User: Which surface of the Shewanella DUF6916 domain-containing protein does this 94-residue minibinder cover?

Target: MHSIEDFNFKNIEAIKGELLLVEDTQGNSLSVTVRGVRTGSAHSGDYESFTTHLVDNEPQRIPQGSYNFSHSKIGQHFLFCTATSATDYEIVINRSKISQSPP

Starting binder: SMEKVLKLMEALSEEDAKKAFEQLLASPGIPEKKIKKIMDKLKEFYEASDEERKKRLKEILKDMKKIVEKNPEAAENMRNQFGPKIYDEIKELN

Folding the sequences together gives this model.
Amino acid sequence: MHSIEDFNFKNIEAIKGELLLVEDTQGNSLSVTVRGVRTGSAHSGDYESFTTHLVDNEPQRIPQGSYNFSHSKIGQHFLFCTATSATDYEIVINRSKISQSPP
Amino acid sequence: SMEKVLKLMEALSEEDAKKAFEQLLASPGIPEKKIKKIMDKLKEFYEASDEERKKRLKEILKDMKKIVEKNPEAAENMRNQFGPKIYDEIKELN
Repeated sequence: MHSIEDFNFKNIEAIKGELLLVEDTQGNSLSVTVRGVRTGSAHSGDYESFTTHLVDNEPQRIPQGSYNFSHSKIGQHFLFCTATSATDYEIVINRSKISQSPP
Repeated sequence: SMEKVLKLMEALSEEDAKKAFEQLLASPGIPEKKIKKIMDKLKEFYEASDEERKKRLKEILKDMKKIVEKNPEAAENMRNQFGPKIYDEIKELN
């Protein structure tokens, strides 16, 4: 299982065009495409600040809400996504790039 | 302490902070009046003088702490989308 730190700008950018598995708590699942990723105002050496853009080819299959998003390169993470249109969704990240310094 | 949250908030534009908090507060079970209260305080934080910013932020974080204590989904979303360090500061706020 990956840490939340693997859900980061570089890794999402690297999987542009690939599918994420989306699972709800009832066991239903489907896949969405990573359309792209954009940095936010705070994105820097100190912060991961970015928005992941997702698209589903069939409209209105995913209500706005929290789901498990999975990909082999990022792991599985419980995240809230916002619906921006019938087919488009966004996941907003704003966290410290606090490195995991070895002891 | 709220130093990490303060630094993050100061790095974010008001627009990006608004987007981040709106997403977090969209979880079911959070009353609309509480959401509006927090969003109004967020606007006041960005309009505040340097001397008032910490006070405004503390008011926001006390409300957020209450939300995460009562809403496990919002708590997990905060931990994942704002990161564990920010989450820990909010959880441990007095």

Model: Its helices lie across target strands bearing Y47, F78, F80, V92 and N94, and reach the target loop containing S41 and A42. All structures and outcomes here are computed, not measured.

User: What happens with binder edits L8F, A26R and N77Q?

Model: Predicted binding is much weaker. F8 reaches beyond target Y47 to N94 and R95, R26 stays against F80, and Q77 adds hydrogen bonds to the target backbone. However, binder Q81 loses its bond to F80, and A11 leaves target A42. The new contacts may come at the expense of existing ones.

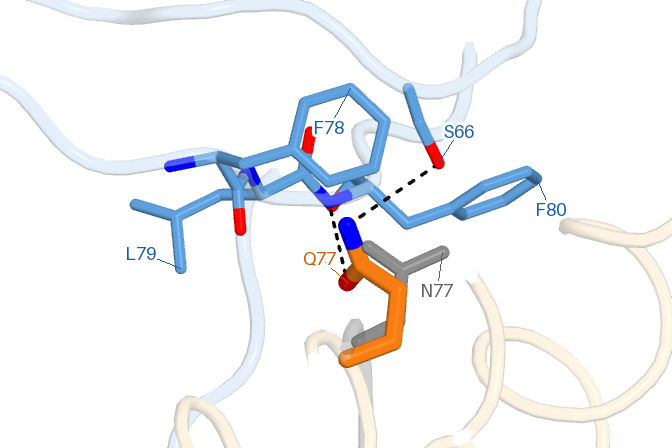
N77Q near target S66, F78, L79 and F80, with the old side chain gray, the new one orange and target residues blue. Only one of the repeated predictions is pictured each time, with dashes for its possible hydrogen bonds; the text follows the consensus of the predictions, so the two can differ.

User: And L12A alone?

Model: It is predicted to diminish binding sharply. Binder L12 rests against target A42 and N94 from a loop, and the alanine variant cannot be placed reliably. Leucine's nonpolar bulk probably anchors this edge.

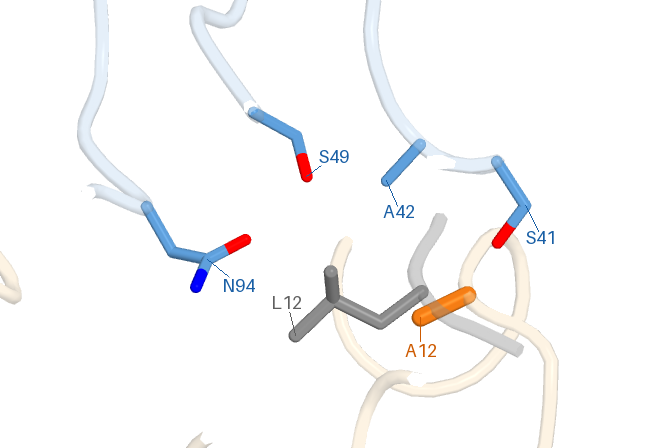
L12A beside target S41, A42, S49 and N94.

User: How about D16N, K19W and K85M?

Model: The modelled interaction gets far weaker. Originally, binder D16 hydrogen-bonds to target S41, K19 forms a salt bridge with E90, and K85 grazes I98. Tryptophan cannot keep that bridge, but the variant's placement is uncertain and no single edit can be blamed.

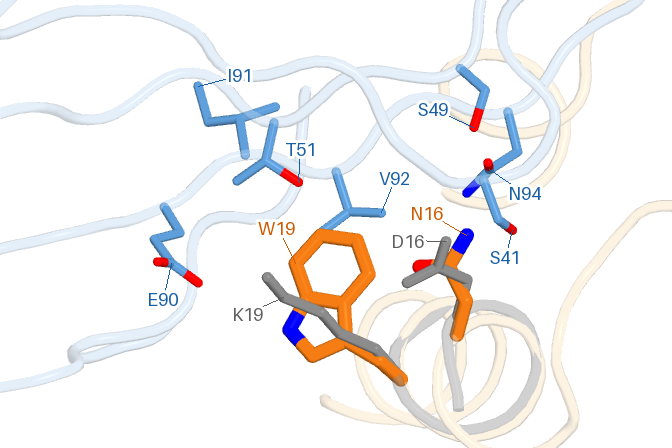
K19W and D16N overlaid on the earlier pose, near target S41, E90 and V92.

User: What about D16N with Q81F and G83Y?

Model: This variant is expected to reduce affinity greatly, and its contacts are uncertain. Phenylalanine lacks the amide with which binder Q81 bonds to the backbone of target F80 and V92. Losing D16's charge, or enlarging the loop glycine near target R95, could also matter.

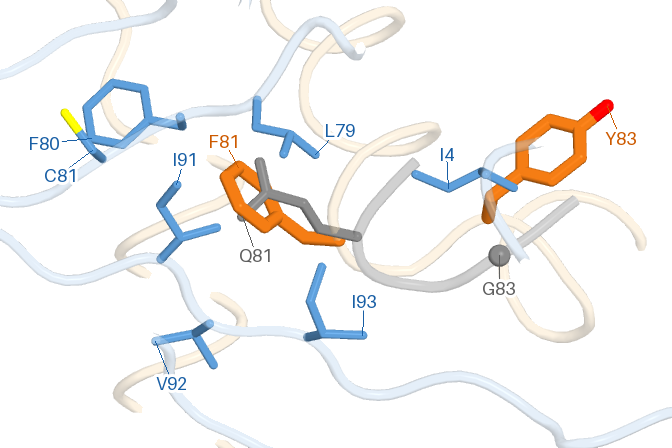
Q81F and G83Y overlaid on the earlier pose, near target L79, F80, V92 and I93.

User: What does F82Y do?

Model: It is predicted to weaken binding. Either ring on helix 5 lies against target N94, so the contacts don't explain the cost of the added hydroxyl.

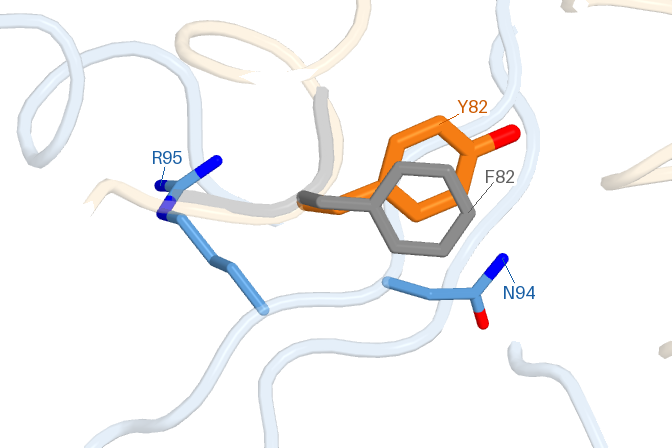
F82Y beside target N94 and R95.

User: And K4M, D16R and E76L?

Model: Predicted binding is far weaker, and the binder sits differently. Its residue 16 trades hydrogen bonds with target S41 for a salt bridge with E23, while residue 76 moves from F78 to N94 and R95. Residue 4 has no lasting contact either way. The new charge pair apparently cannot replace the original fit.

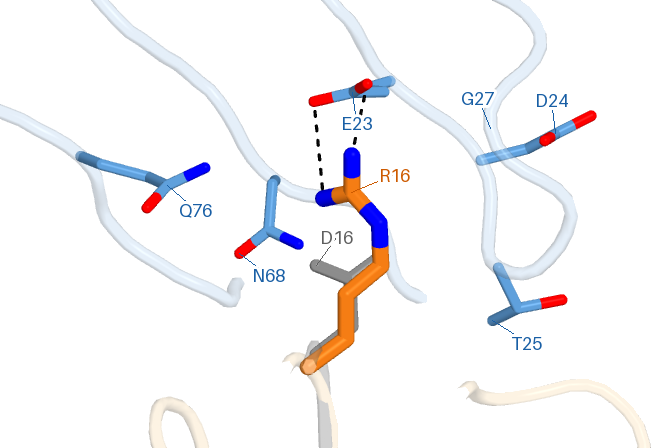
D16R near target E23, D24 and T25, with the old binder overlaid on the new pose.

User: How do Q23F, A26R and K85G fare?

Model: The modelled interaction gets weaker. On helix 2, F23 keeps contact with target F80 but loses glutamine's hydrogen bonds to T82, E90 and V92. R26 adds target Q64, G85 no longer brushes I98, and binder E73 leaves S66. The lost polar contacts may outweigh the gains.

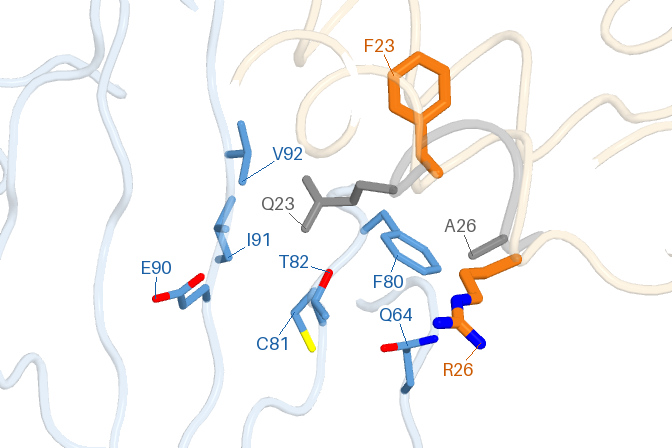
Q23F and A26R near target Q64, F80, T82 and V92.

User: What about N77L?

Model: Predicted binding is about the same, so the starting binder remains the best design so far. Leucine on helix 5 exchanges a hydrogen bond to target S66 for packing against S66, F78, L79 and F80, perhaps an even trade.

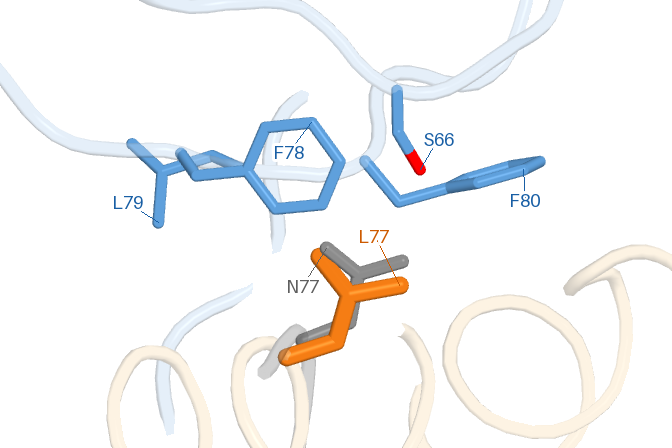
N77L beside target S66, F78, L79 and F80.

User: And Q23W, S27V and N77Q?

Model: Together they are predicted to strengthen binding, making this the best design so far. W23 gives up glutamine's hydrogen bonds and sets a broad ring against target F80. Q77 keeps the bond to target S66 while reaching F78 and L79, and V27 loses serine's faint contact with F80. Covering this hydrophobic patch plausibly helps, though no edit is isolated.

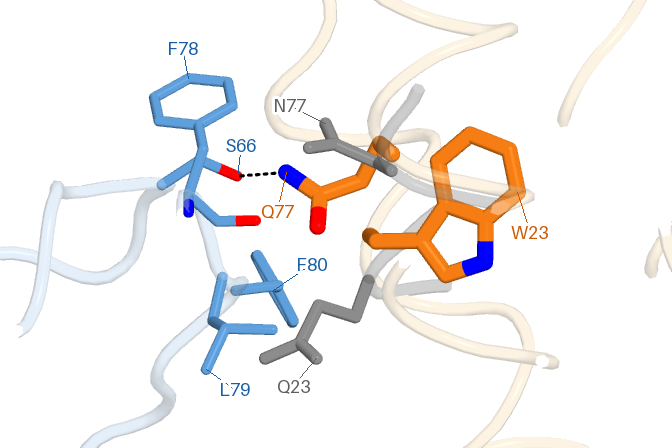
Q23W and N77Q near target S66, F78, L79 and F80, with the old binder overlaid on the new pose.

User: With those three carried forward, what does F82L do?

Model: Expected affinity hardly changes, and the edit is not kept. Both side chains only skim target N94, R95 and S96, suggesting that a ring is unnecessary here.

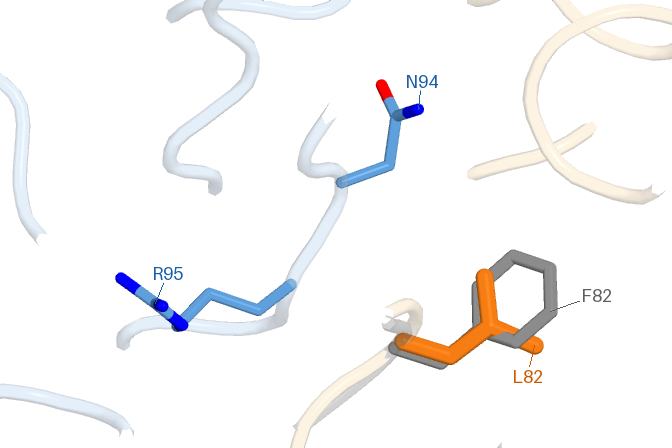
F82L beside target N94 and R95.

User: And Q81M?

Model: It is predicted to diminish binding greatly. Methionine retains the backbone-to-backbone bond with target N94 and adds packing against I93, while binder I86 loses target R95. Glutamine's polar tip may suit this strand edge, but these contacts don't explain so large a drop.

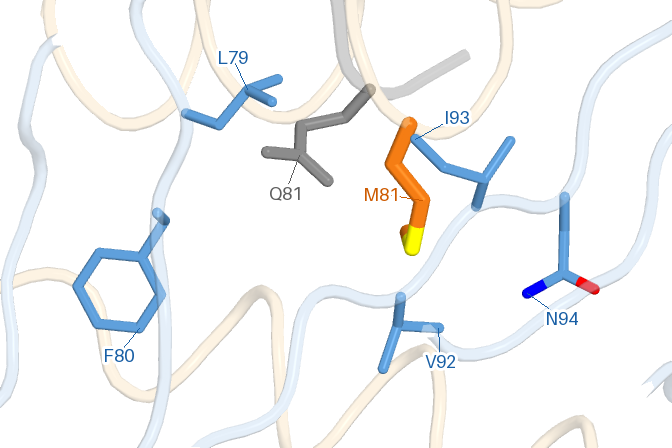
Q81M among target L79, F80, V92, I93 and N94.

User: What about E22V?

Model: Predicted binding is weaker. Both side chains on helix 2 touch target F80, so the contacts offer no explanation. Valine's poorer fit to helices is one possibility.

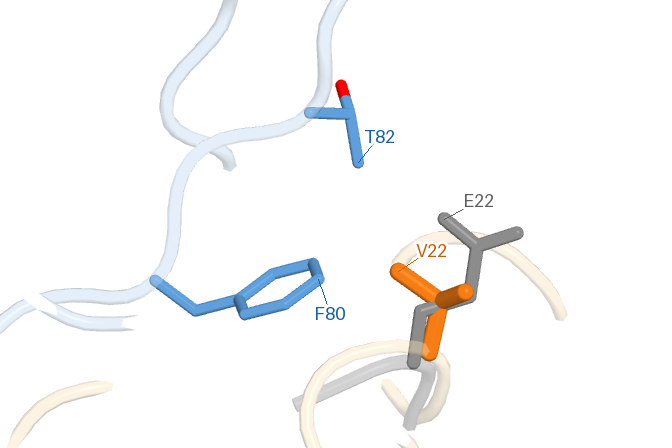
E22V beside target F80 and T82.

User: How do D16T, N80M and Q81A fare?

Model: They are expected to reduce affinity sharply, leaving no dependable pose. Beforehand, binder D16 bonds to target S41, N80 to the F78 backbone, and Q81 through its own backbone to N94. Removing a carboxylate and two amides may loosen several attachments at once.

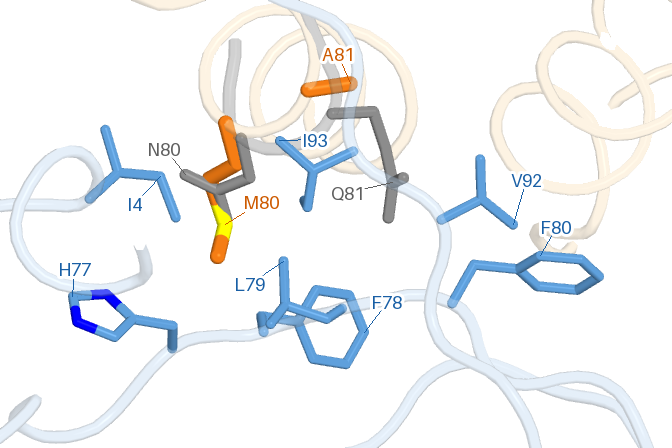
N80M and Q81A overlaid on the earlier pose, near target I4, F78, F80 and V92.

User: And D16E?

Model: This edit is predicted to boost binding and joins the best design so far. Glutamate keeps both hydrogen bonds to target S41 and also packs against it, although binder S13 loses its backbone bond there. The extra methylene probably lets the acid reach this loop more comfortably.

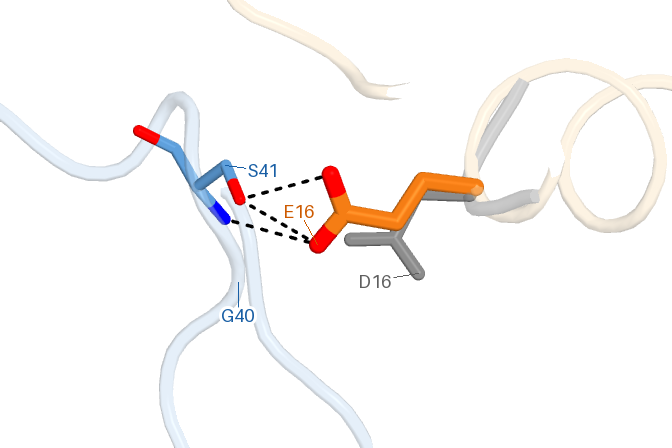
D16E beside target G40 and S41.

User: From there, what about E16D, E22D and W23Q?

Model: The modelled interaction gets weaker. D16 loses its packing against target S41, and the shorter D22 leaves F80. Q23 still touches F80 and regains a bond to the V92 backbone, apparently too little to compensate.

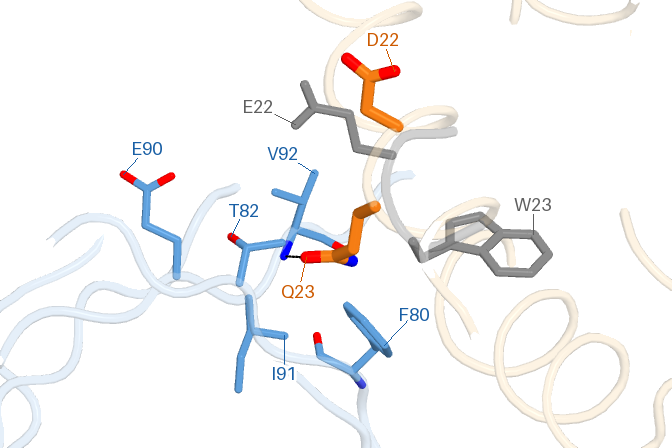
W23Q and E22D near target F80, T82 and V92, with the old binder overlaid on the new pose.

User: And L8F, W23R and F82L?

Model: Predicted binding is much weaker. F8 adds target R95, R23 touches V92 as well as F80, and L82 stays peripheral. Binder K4 and K7 lose target Y47, and A11 loses A42. Phenylalanine may displace helix 1, and arginine may suit the hydrophobic patch poorly, but their effects aren't separated.

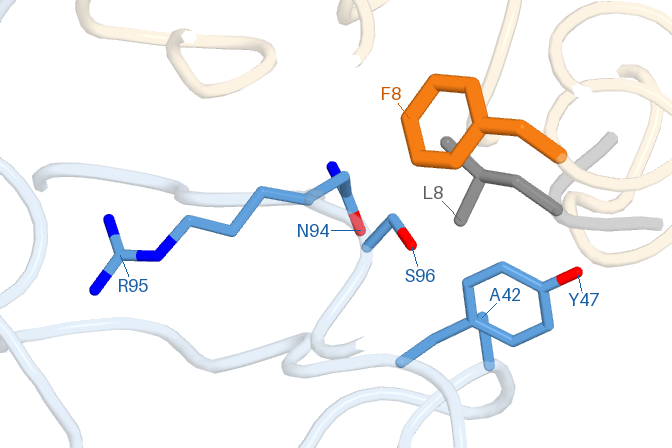
L8F near target A42, Y47, N94 and R95.

User: Which design is best overall?

Model: The one carrying D16E, Q23W, S27V and N77Q, which has a confidently modelled interface and stronger predicted binding than the start.

Final binder: SMEKVLKLMEALSEEEAKKAFEWLLAVPGIPEKKIKKIMDKLKEFYEASDEERKKRLKEILKDMKKIVEKNPEAAEQMRNQFGPKIYDEIKELN

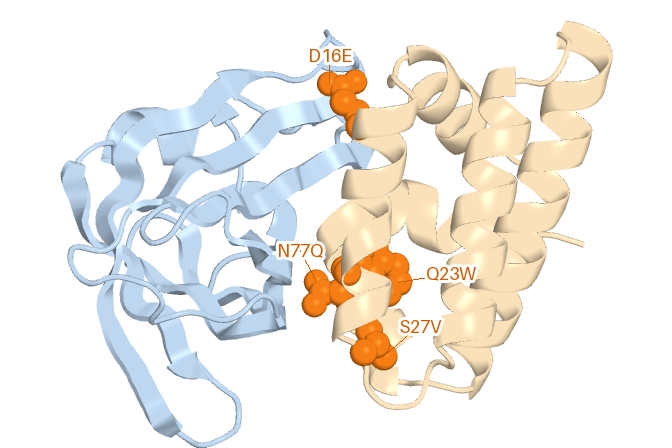
The final complex, with the target pale blue, the binder pale orange and side chains that differ from the start as orange spheres.

User: What does this target want from a binder?

Model: The predictions favor glutamate at binder position 16, bonding to target S41, the only gain traced to a single edit. Around target S66, F78 and F80, they favor binder W23 and Q77, a large aromatic and a long amide, though these arrive together with V27. Binder E22 is preferred to valine beside F80.

They also favor keeping binder L12 against target A42 and N94, and Q81 along the strand edge, where binder N80 supplies another hydrogen bond. Binder L8 sits against target Y47, and position 82 accepts phenylalanine or leucine.

The single edits to avoid are L12A, E22V, Q81M and F82Y. L8F, A26R and removing the acid at position 16 also look unfavorable, but appear only in combinations. Extra packing alone does not ensure stronger predicted binding: this surface seems to want its aromatic residues covered while the polar groups beside them keep their partners.